# Side-chain replacements in a minibinder against a UspA family protein

The starting design is a 75-residue minibinder with three helices, and the prediction cannot say with confidence how it sits on its target, a nucleotide-binding universal stress protein (UspA family) from Spirosomataceae. All structures and binding outcomes here come from computation, not experiment.

Target sequence: MTKTILVPIDFSVASLNTLKIALEPYSEEPIEVILMYSEYLDDSITELLFHTSNKTVSNLITPDFKDALEIIINRFDGKIKCLHIETFHGHNQNALRTFLEANHVDEIYIPSNYQLKTPKKTFSPIPLIRKSNYHIIEVNIETDFELTIQEQIFSLFN

Starting binder: MSEEERERLRREDRAELERKLREVIEYAKTDPEFKRSAGAVASIFPGLGPPTAEEKLQIIGILYRRYREAQRRRQ

This is the structural model for those sequences.
Amino acid sequence: MTKTILVPIDFSVASLNTLKIALEPYSEEPIEVILMYSEYLDDSITELLFHTSNKTVSNLITPDFKDALEIIINRFDGKIKCLHIETFHGHNQNALRTFLEANHVDEIYIPSNYQLKTPKKTFSPIPLIRKSNYHIIEVNIETDFELTIQEQIFSLFN
Amino acid sequence: MSEEERERLRREDRAELERKLREVIEYAKTDPEFKRSAGAVASIFPGLGPPTAEEKLQIIGILYRRYREAQRRRQ
Repeated sequence: MTKTILVPIDFSVASLNTLKIALEPYSEEPIEVILMYSEYLDDSITELLFHTSNKTVSNLITPDFKDALEIIINRFDGKIKCLHIETFHGHNQNALRTFLEANHVDEIYIPSNYQLKTPKKTFSPIPLIRKSNYHIIEVNIETDFELTIQEQIFSLFN
Repeated sequence: MSEEERERLRREDRAELERKLREVIEYAKTDPEFKRSAGAVASIFPGLGPPTAEEKLQIIGILYRRYREAQRRRQ
């Protein structure tokens, strides 16, 4: 029986730190991963017609996010059965429950010290997740690294 | 193919990767947008431990591809 975990993202590389930590416990059995992006839908008929396209997610994937995700997937090769990026559109408990049930989510990992970026038309799902009665695992993200970008790159190659 | 030939090809590959890394680092000194992007990729490793040899190859490949793309935009 395959376990499914959910990790909320904002398409920045920083939001993937939760995923990399969440994957560490799963060494023996492949798992399914749902990366959840949370946005409001506009009520306009025009927005509804154009939001039926899968192109919305692909337009949000930056080269930095894509590259970071590929590195994580390769680090955990054999641990990830499949990974999906899904958009959550409701911002209430009923919508979240429906989303979690539809994706067969077993556990949810959330960051304790990273605030998801919420640009226009997006929201943080964290308050809804905390009230969901699902198994929630909070992870602490190391963010106090003061090396210059050049020193960070050099440290990878020593 | 003999094991000696395999080892020679590995040495040639490492030298090429080191050259690519030096080019990327020198370019990053001149392009702030590229420098920020390269740093974002590096930022996922705190907490995971050092990259494996295979991951180092992947990172160099990513950074060099972006470096070549950045150069094309300037021309």

Each trial makes one replacement in the parent sequence, meaning the best binder so far, and is compared with it.

## Trial 1: isoleucine 25 to valine

Changing isoleucine 25 to valine in helix 1 leaves computed binding about the same. Neither version is reliably placed, so there are no contacts to compare.

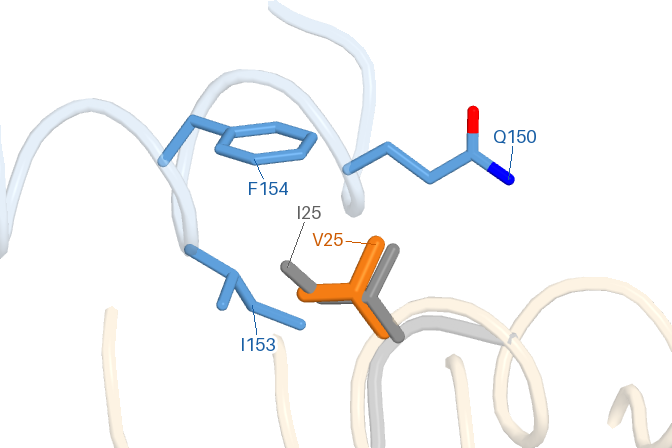
Isoleucine 25 (gray) to valine (orange), with target Gln150, Ile153 and Phe154 in blue. Only one of the repeated predictions is pictured each time, with dashes for its possible hydrogen bonds; the description keeps to bonds found in a majority of the models.

## Trial 2: phenylalanine 45 to glutamine

Phenylalanine 45 to glutamine in helix 2 is predicted to weaken binding. Losing a large hydrophobic ring may be the cause, though both placements are too uncertain to tell.

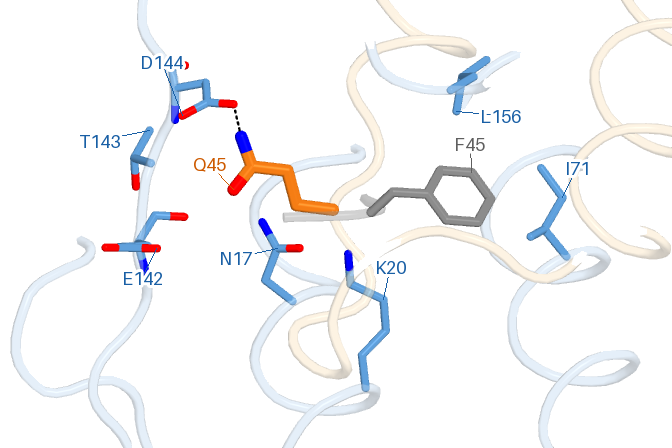
Phenylalanine 45 to glutamine, with target residues including Ile71 and Leu156.

## Trial 3: leucine 21 to lysine

Leucine 21 to lysine in helix 1 ranks about level. The lysine rests against target Phe157, but a definable contact brings no clear advantage, and Leu21 stays.

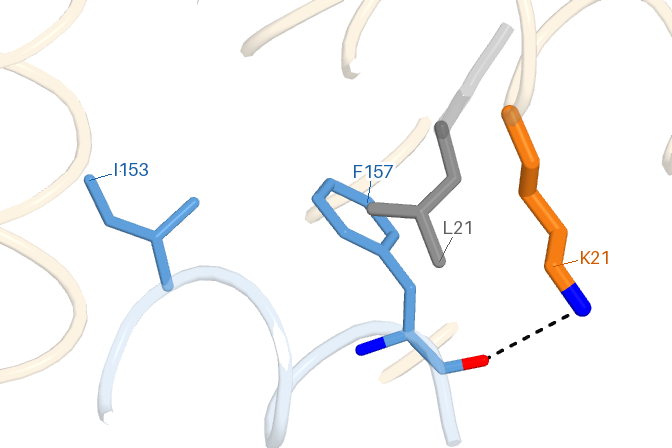
Leucine 21 to lysine, with target Ile153 and Phe157.

## Trial 4: glycine 47 to lysine

Computed binding goes down with glycine 47 to lysine. This loop may need glycine's backbone freedom, although neither version docks clearly enough for contacts to explain the drop.

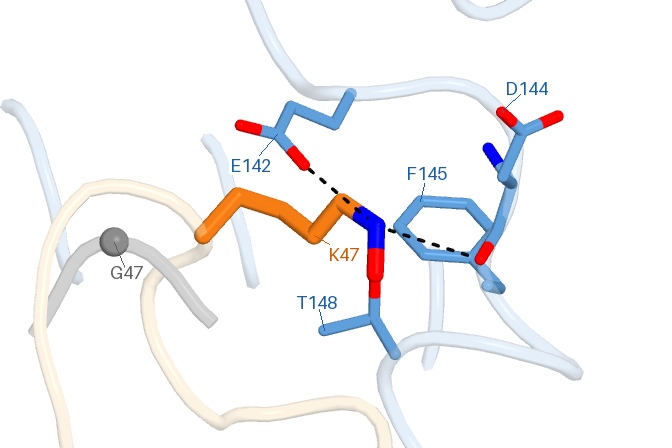
Glycine 47 to lysine, with target Glu142, Asp144, Phe145 and Thr148.

## Trial 5: leucine 48 to alanine

Leucine 48 to alanine ranks lower. Trimming this loop side chain removes hydrophobic surface, but with placement unresolved, no lost partner can be named.

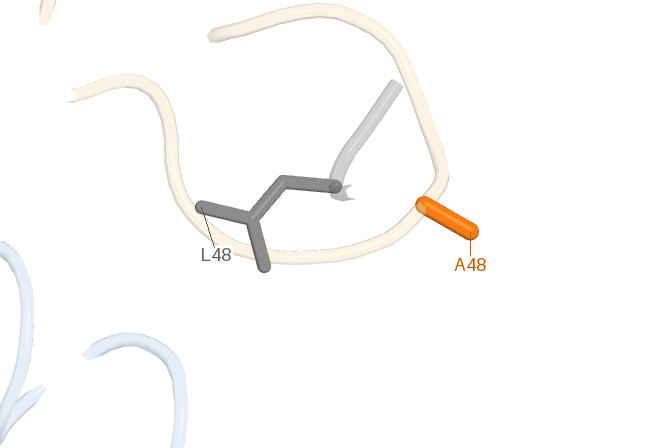
Leucine 48 to alanine, with the old binder overlaid on the new pose and no target residue near enough to draw.

## Trial 6: alanine 42 to leucine

Alanine 42 to leucine is predicted to strengthen binding, and joins the parent sequence. The binder now has a defined position, with Leu42 on helix 2 grazing target Ile149 and Ile153. The longer aliphatic side chain may help locate this hydrophobic patch, light as the contact is.

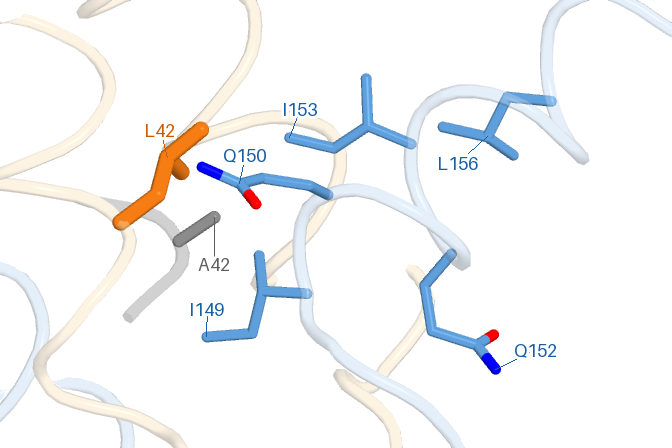
Alanine 42 to leucine, with target residues including Ile149 and Ile153.

## Trial 7: serine 43 to glycine

With serine 43 to glycine, computed binding goes down. Serine brushes target Val13, whereas glycine brushes target Asn17 and Gln152. Such faint contacts explain little; glycine may instead loosen helix 2.

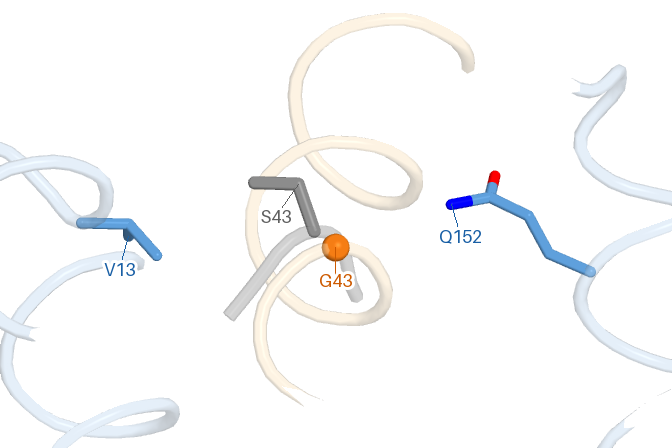
Serine 43 to glycine, with target Val13 and Gln152.

## Trial 8: glycine 39 to glutamate

Glycine 39 to glutamate hardly alters computed binding and is not kept. Glycine has no consistent partner, while glutamate lies against target Thr148 and Ile149 and hydrogen-bonds to the latter's backbone. Binder Lys56 and Ile59 gain contacts with target Leu156, but binder Gln58 loses its hydrogen bond to the target's Glu70 backbone. These changes may cancel out.

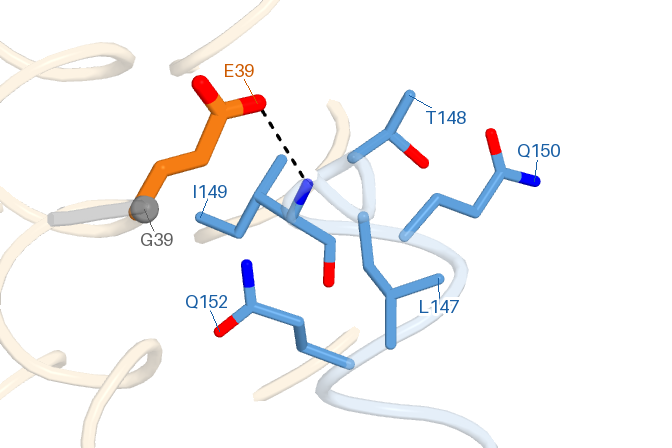
Glycine 39 to glutamate, with target residues including Thr148 and Ile149.

## Trial 9: leucine 48 to glutamate

Leucine 48 to glutamate ranks far lower. Leucine nestles against target Lys20, Arg75 and Phe76, with its backbone hydrogen-bonded to Arg75; with glutamate, the binder has no dependable placement. Since alanine also ranks lower, this site seems to need hydrophobic bulk despite its positive charges. Lysine and arginine both offer long nonpolar stems for packing.

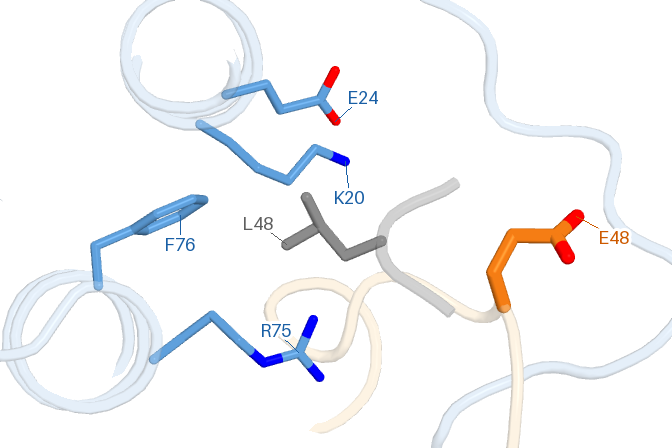
Leucine 48 to glutamate, overlaid on the earlier pose, with target Lys20, Glu24, Arg75 and Phe76.

## Trial 10: leucine 42 to tyrosine

Computed binding goes down sharply with leucine 42 to tyrosine. The light contacts with target Ile149 and Ile153 give way to an uncertain placement. A rigid, polar-tipped ring probably fits this patch less well than leucine.

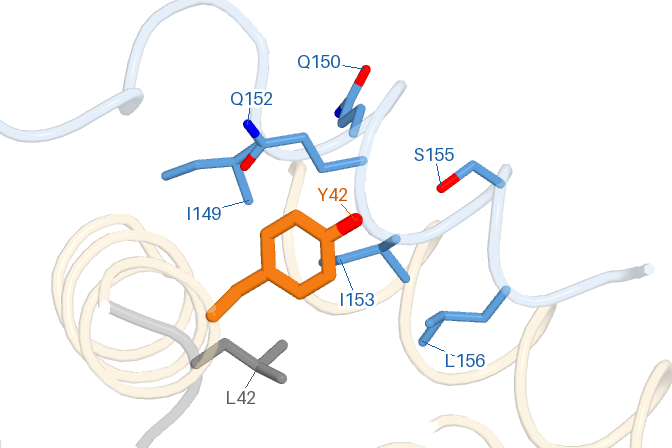
Leucine 42 to tyrosine, with target residues including Ile149, Ile153 and Leu156.

## Trial 11: proline 46 to lysine

Proline 46 to lysine ranks higher and is carried forward. This loop position keeps its backbone hydrogen bond to target Lys20 and gives up contact with target Phe145, while binder Leu42 settles more firmly against target Ile149. Lysine adds no salt bridge, so the benefit may come from freeing the loop of proline's constraint.

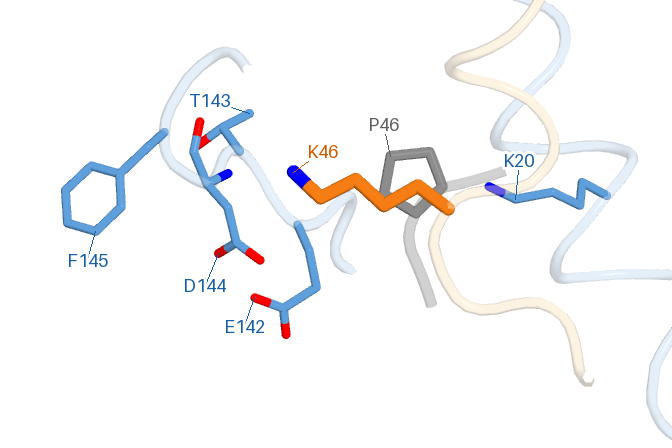
Proline 46 to lysine, with target residues including Lys20 and Phe145.

## Trial 12: leucine 42 to proline

Leucine 42 to proline is predicted to weaken binding greatly. Leucine presses against target Ile149 and Gln152, whereas proline only skims target Leu156. Binder Ala38 picks up Ile149, but hydrogen bonds to target Asp64 and Gln152 vanish, as does binder Ile44's contact with target Ala68. Proline likely distorts helix 2.

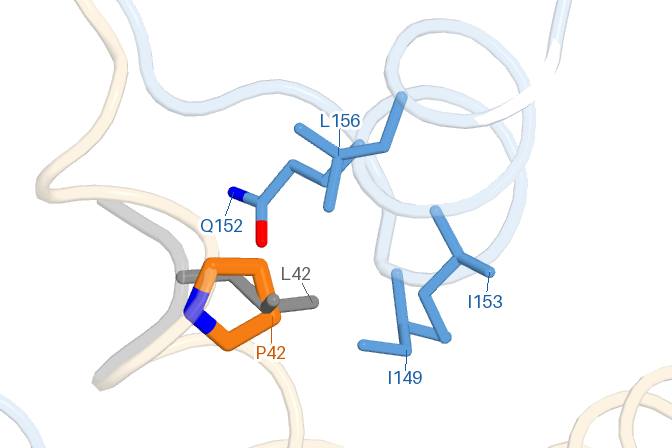
Leucine 42 to proline, with target Ile149, Gln152, Ile153 and Leu156.

## Trial 13: arginine 66 to methionine

Computed binding goes up with arginine 66 to methionine, which enters the parent sequence. Arginine on helix 3 forms salt bridges with target Asp64 and Asp67, while methionine has no lasting target contact.

The binder shifts, and its Lys35 now lies against target Ile149 and hydrogen-bonds to the backbones of target Phe145 and Leu147. Binder Leu21, Ile25 and Ser37 lose contacts with target Phe157, Ile153 and Asp64, respectively. The gain plausibly comes from this repositioning.

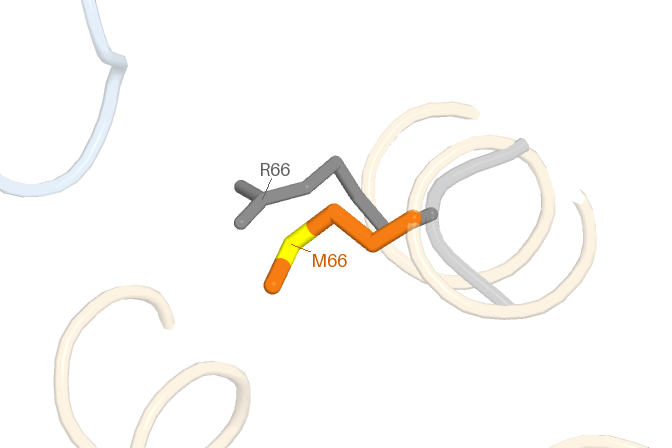
Arginine 66 to methionine, with the old binder overlaid on the new pose and no target residue within drawing range.

## Trial 14: isoleucine 59 to alanine

Isoleucine 59 to alanine ranks much lower. Both residues reach target Phe157 from helix 3, but binder Phe45 loses target Ala68 and Leu156. Binder Leu42 gains Leu156, and binder Ser43 switches its hydrogen bond from target Asn17 to the target's Glu142 backbone. Isoleucine's bulk may brace the neighboring interface.

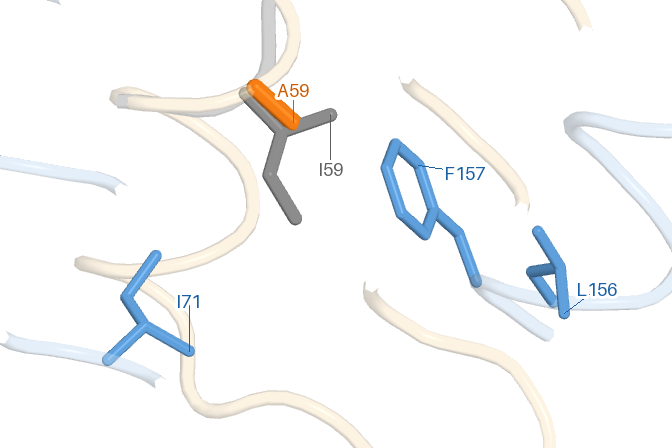
Isoleucine 59 to alanine, with target Ile71, Leu156 and Phe157.

## Trial 15: glycine 39 to glutamate

In the current parent sequence, glycine 39 to glutamate ranks about the same, so glycine stays. Glutamate firms up marginal contacts with target Ile149 and Gln152 and hydrogen-bonds to the latter. That is apparently offset as binder Lys35 loses both bonds to the target backbone and binder Ala38 leaves Ile149.

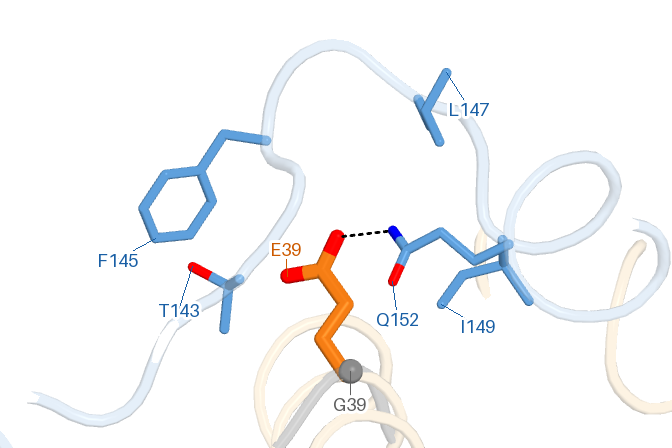
Glycine 39 to glutamate, with target residues including Ile149 and Gln152.

## Trial 16: arginine 65 to glutamate

Predicted binding holds steady with arginine 65 to glutamate, which is not adopted. The salt bridge to target Asp64 disappears, but packing against that residue persists, and binder Ile62 gains target Ala68. The charge pair appears dispensable.

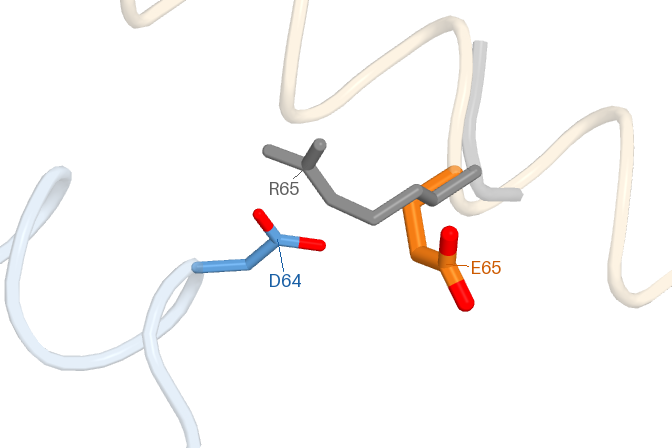
Arginine 65 to glutamate, with target Asp64.

## Trial 17: isoleucine 25 to valine

Isoleucine 25 to valine makes little difference to computed binding, and Ile25 remains. Either side chain meets target Gln150, suggesting that the extra carbon adds little.

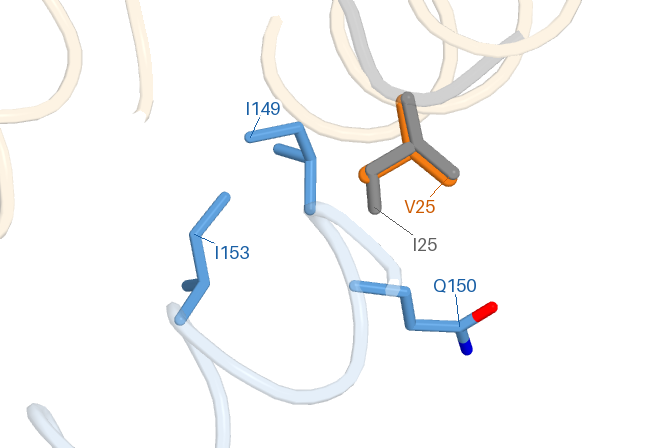
Isoleucine 25 to valine, with target Ile149, Gln150 and Ile153.

## Trial 18: isoleucine 59 to methionine

Isoleucine 59 to methionine is predicted to weaken binding. Contact with target Phe157 survives, binder Leu42 gains target Leu156, and binder Lys46 forms a salt bridge with target Glu142. However, binder Phe45 and Ile62 lose target Ala68 and Val13, respectively, and binder Ser43 again trades target Asn17 for the Glu142 backbone. Alongside the alanine result, this suggests that isoleucine's branched shape matters as well as its size.

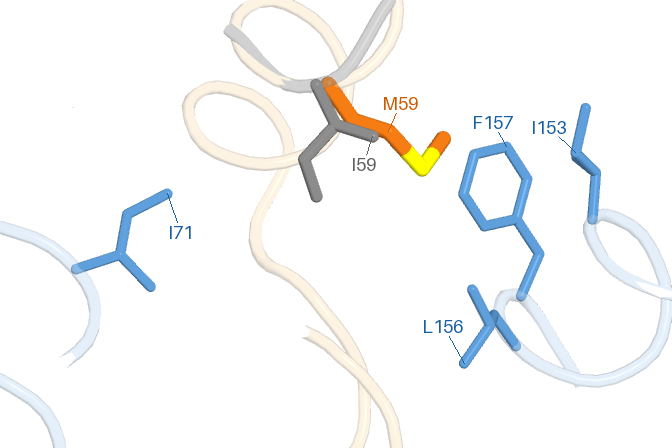
Isoleucine 59 to methionine, with target Ile71, Ile153, Leu156 and Phe157.

## The final design

The best design combines alanine 42 to leucine, proline 46 to lysine and arginine 66 to methionine. It ranks far higher than the start and has a confidently predicted interface.

Final binder: MSEEERERLRREDRAELERKLREVIEYAKTDPEFKRSAGAVLSIFKGLGPPTAEEKLQIIGILYRMYREAQRRRQ

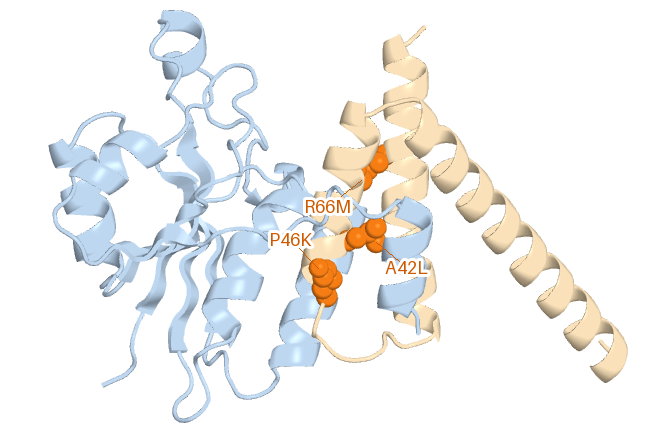
The whole final complex, with the target pale blue, the binder pale orange and the replaced side chains as orange spheres.

## What this target wants from a binder

The predictions favor hydrophobic side chains against the target's helices. Binder Leu42 covers target Ile149 and Ile153, binder Leu48 fits against target Lys20, Arg75 and Phe76, and binder Ile59 meets target Phe157. The binder's aromatic Phe45 contacts target Ala68, Ile71 and Leu156, while its untested Ile44 spans target Val13, Leu16, Asn17 and Ile72.

Around these, the modelled interface uses hydrogen bonds from binder Ser43 to target Asn17, from binder Lys35 to the target backbone, and from the binder's loop backbone to target Lys20 and Arg75. Lysine is favored over proline at binder position 46, and methionine over arginine at 66, probably for indirect reasons. Extra salt bridges alone are a poor guide to rank.

In the binder, the predictions argue against alanine, tyrosine or proline at 42, glycine at 43, glutamine at 45, lysine at 47, alanine or glutamate at 48, and alanine or methionine at 59. Above all, they favor branched aliphatic side chains at 42, 48 and 59.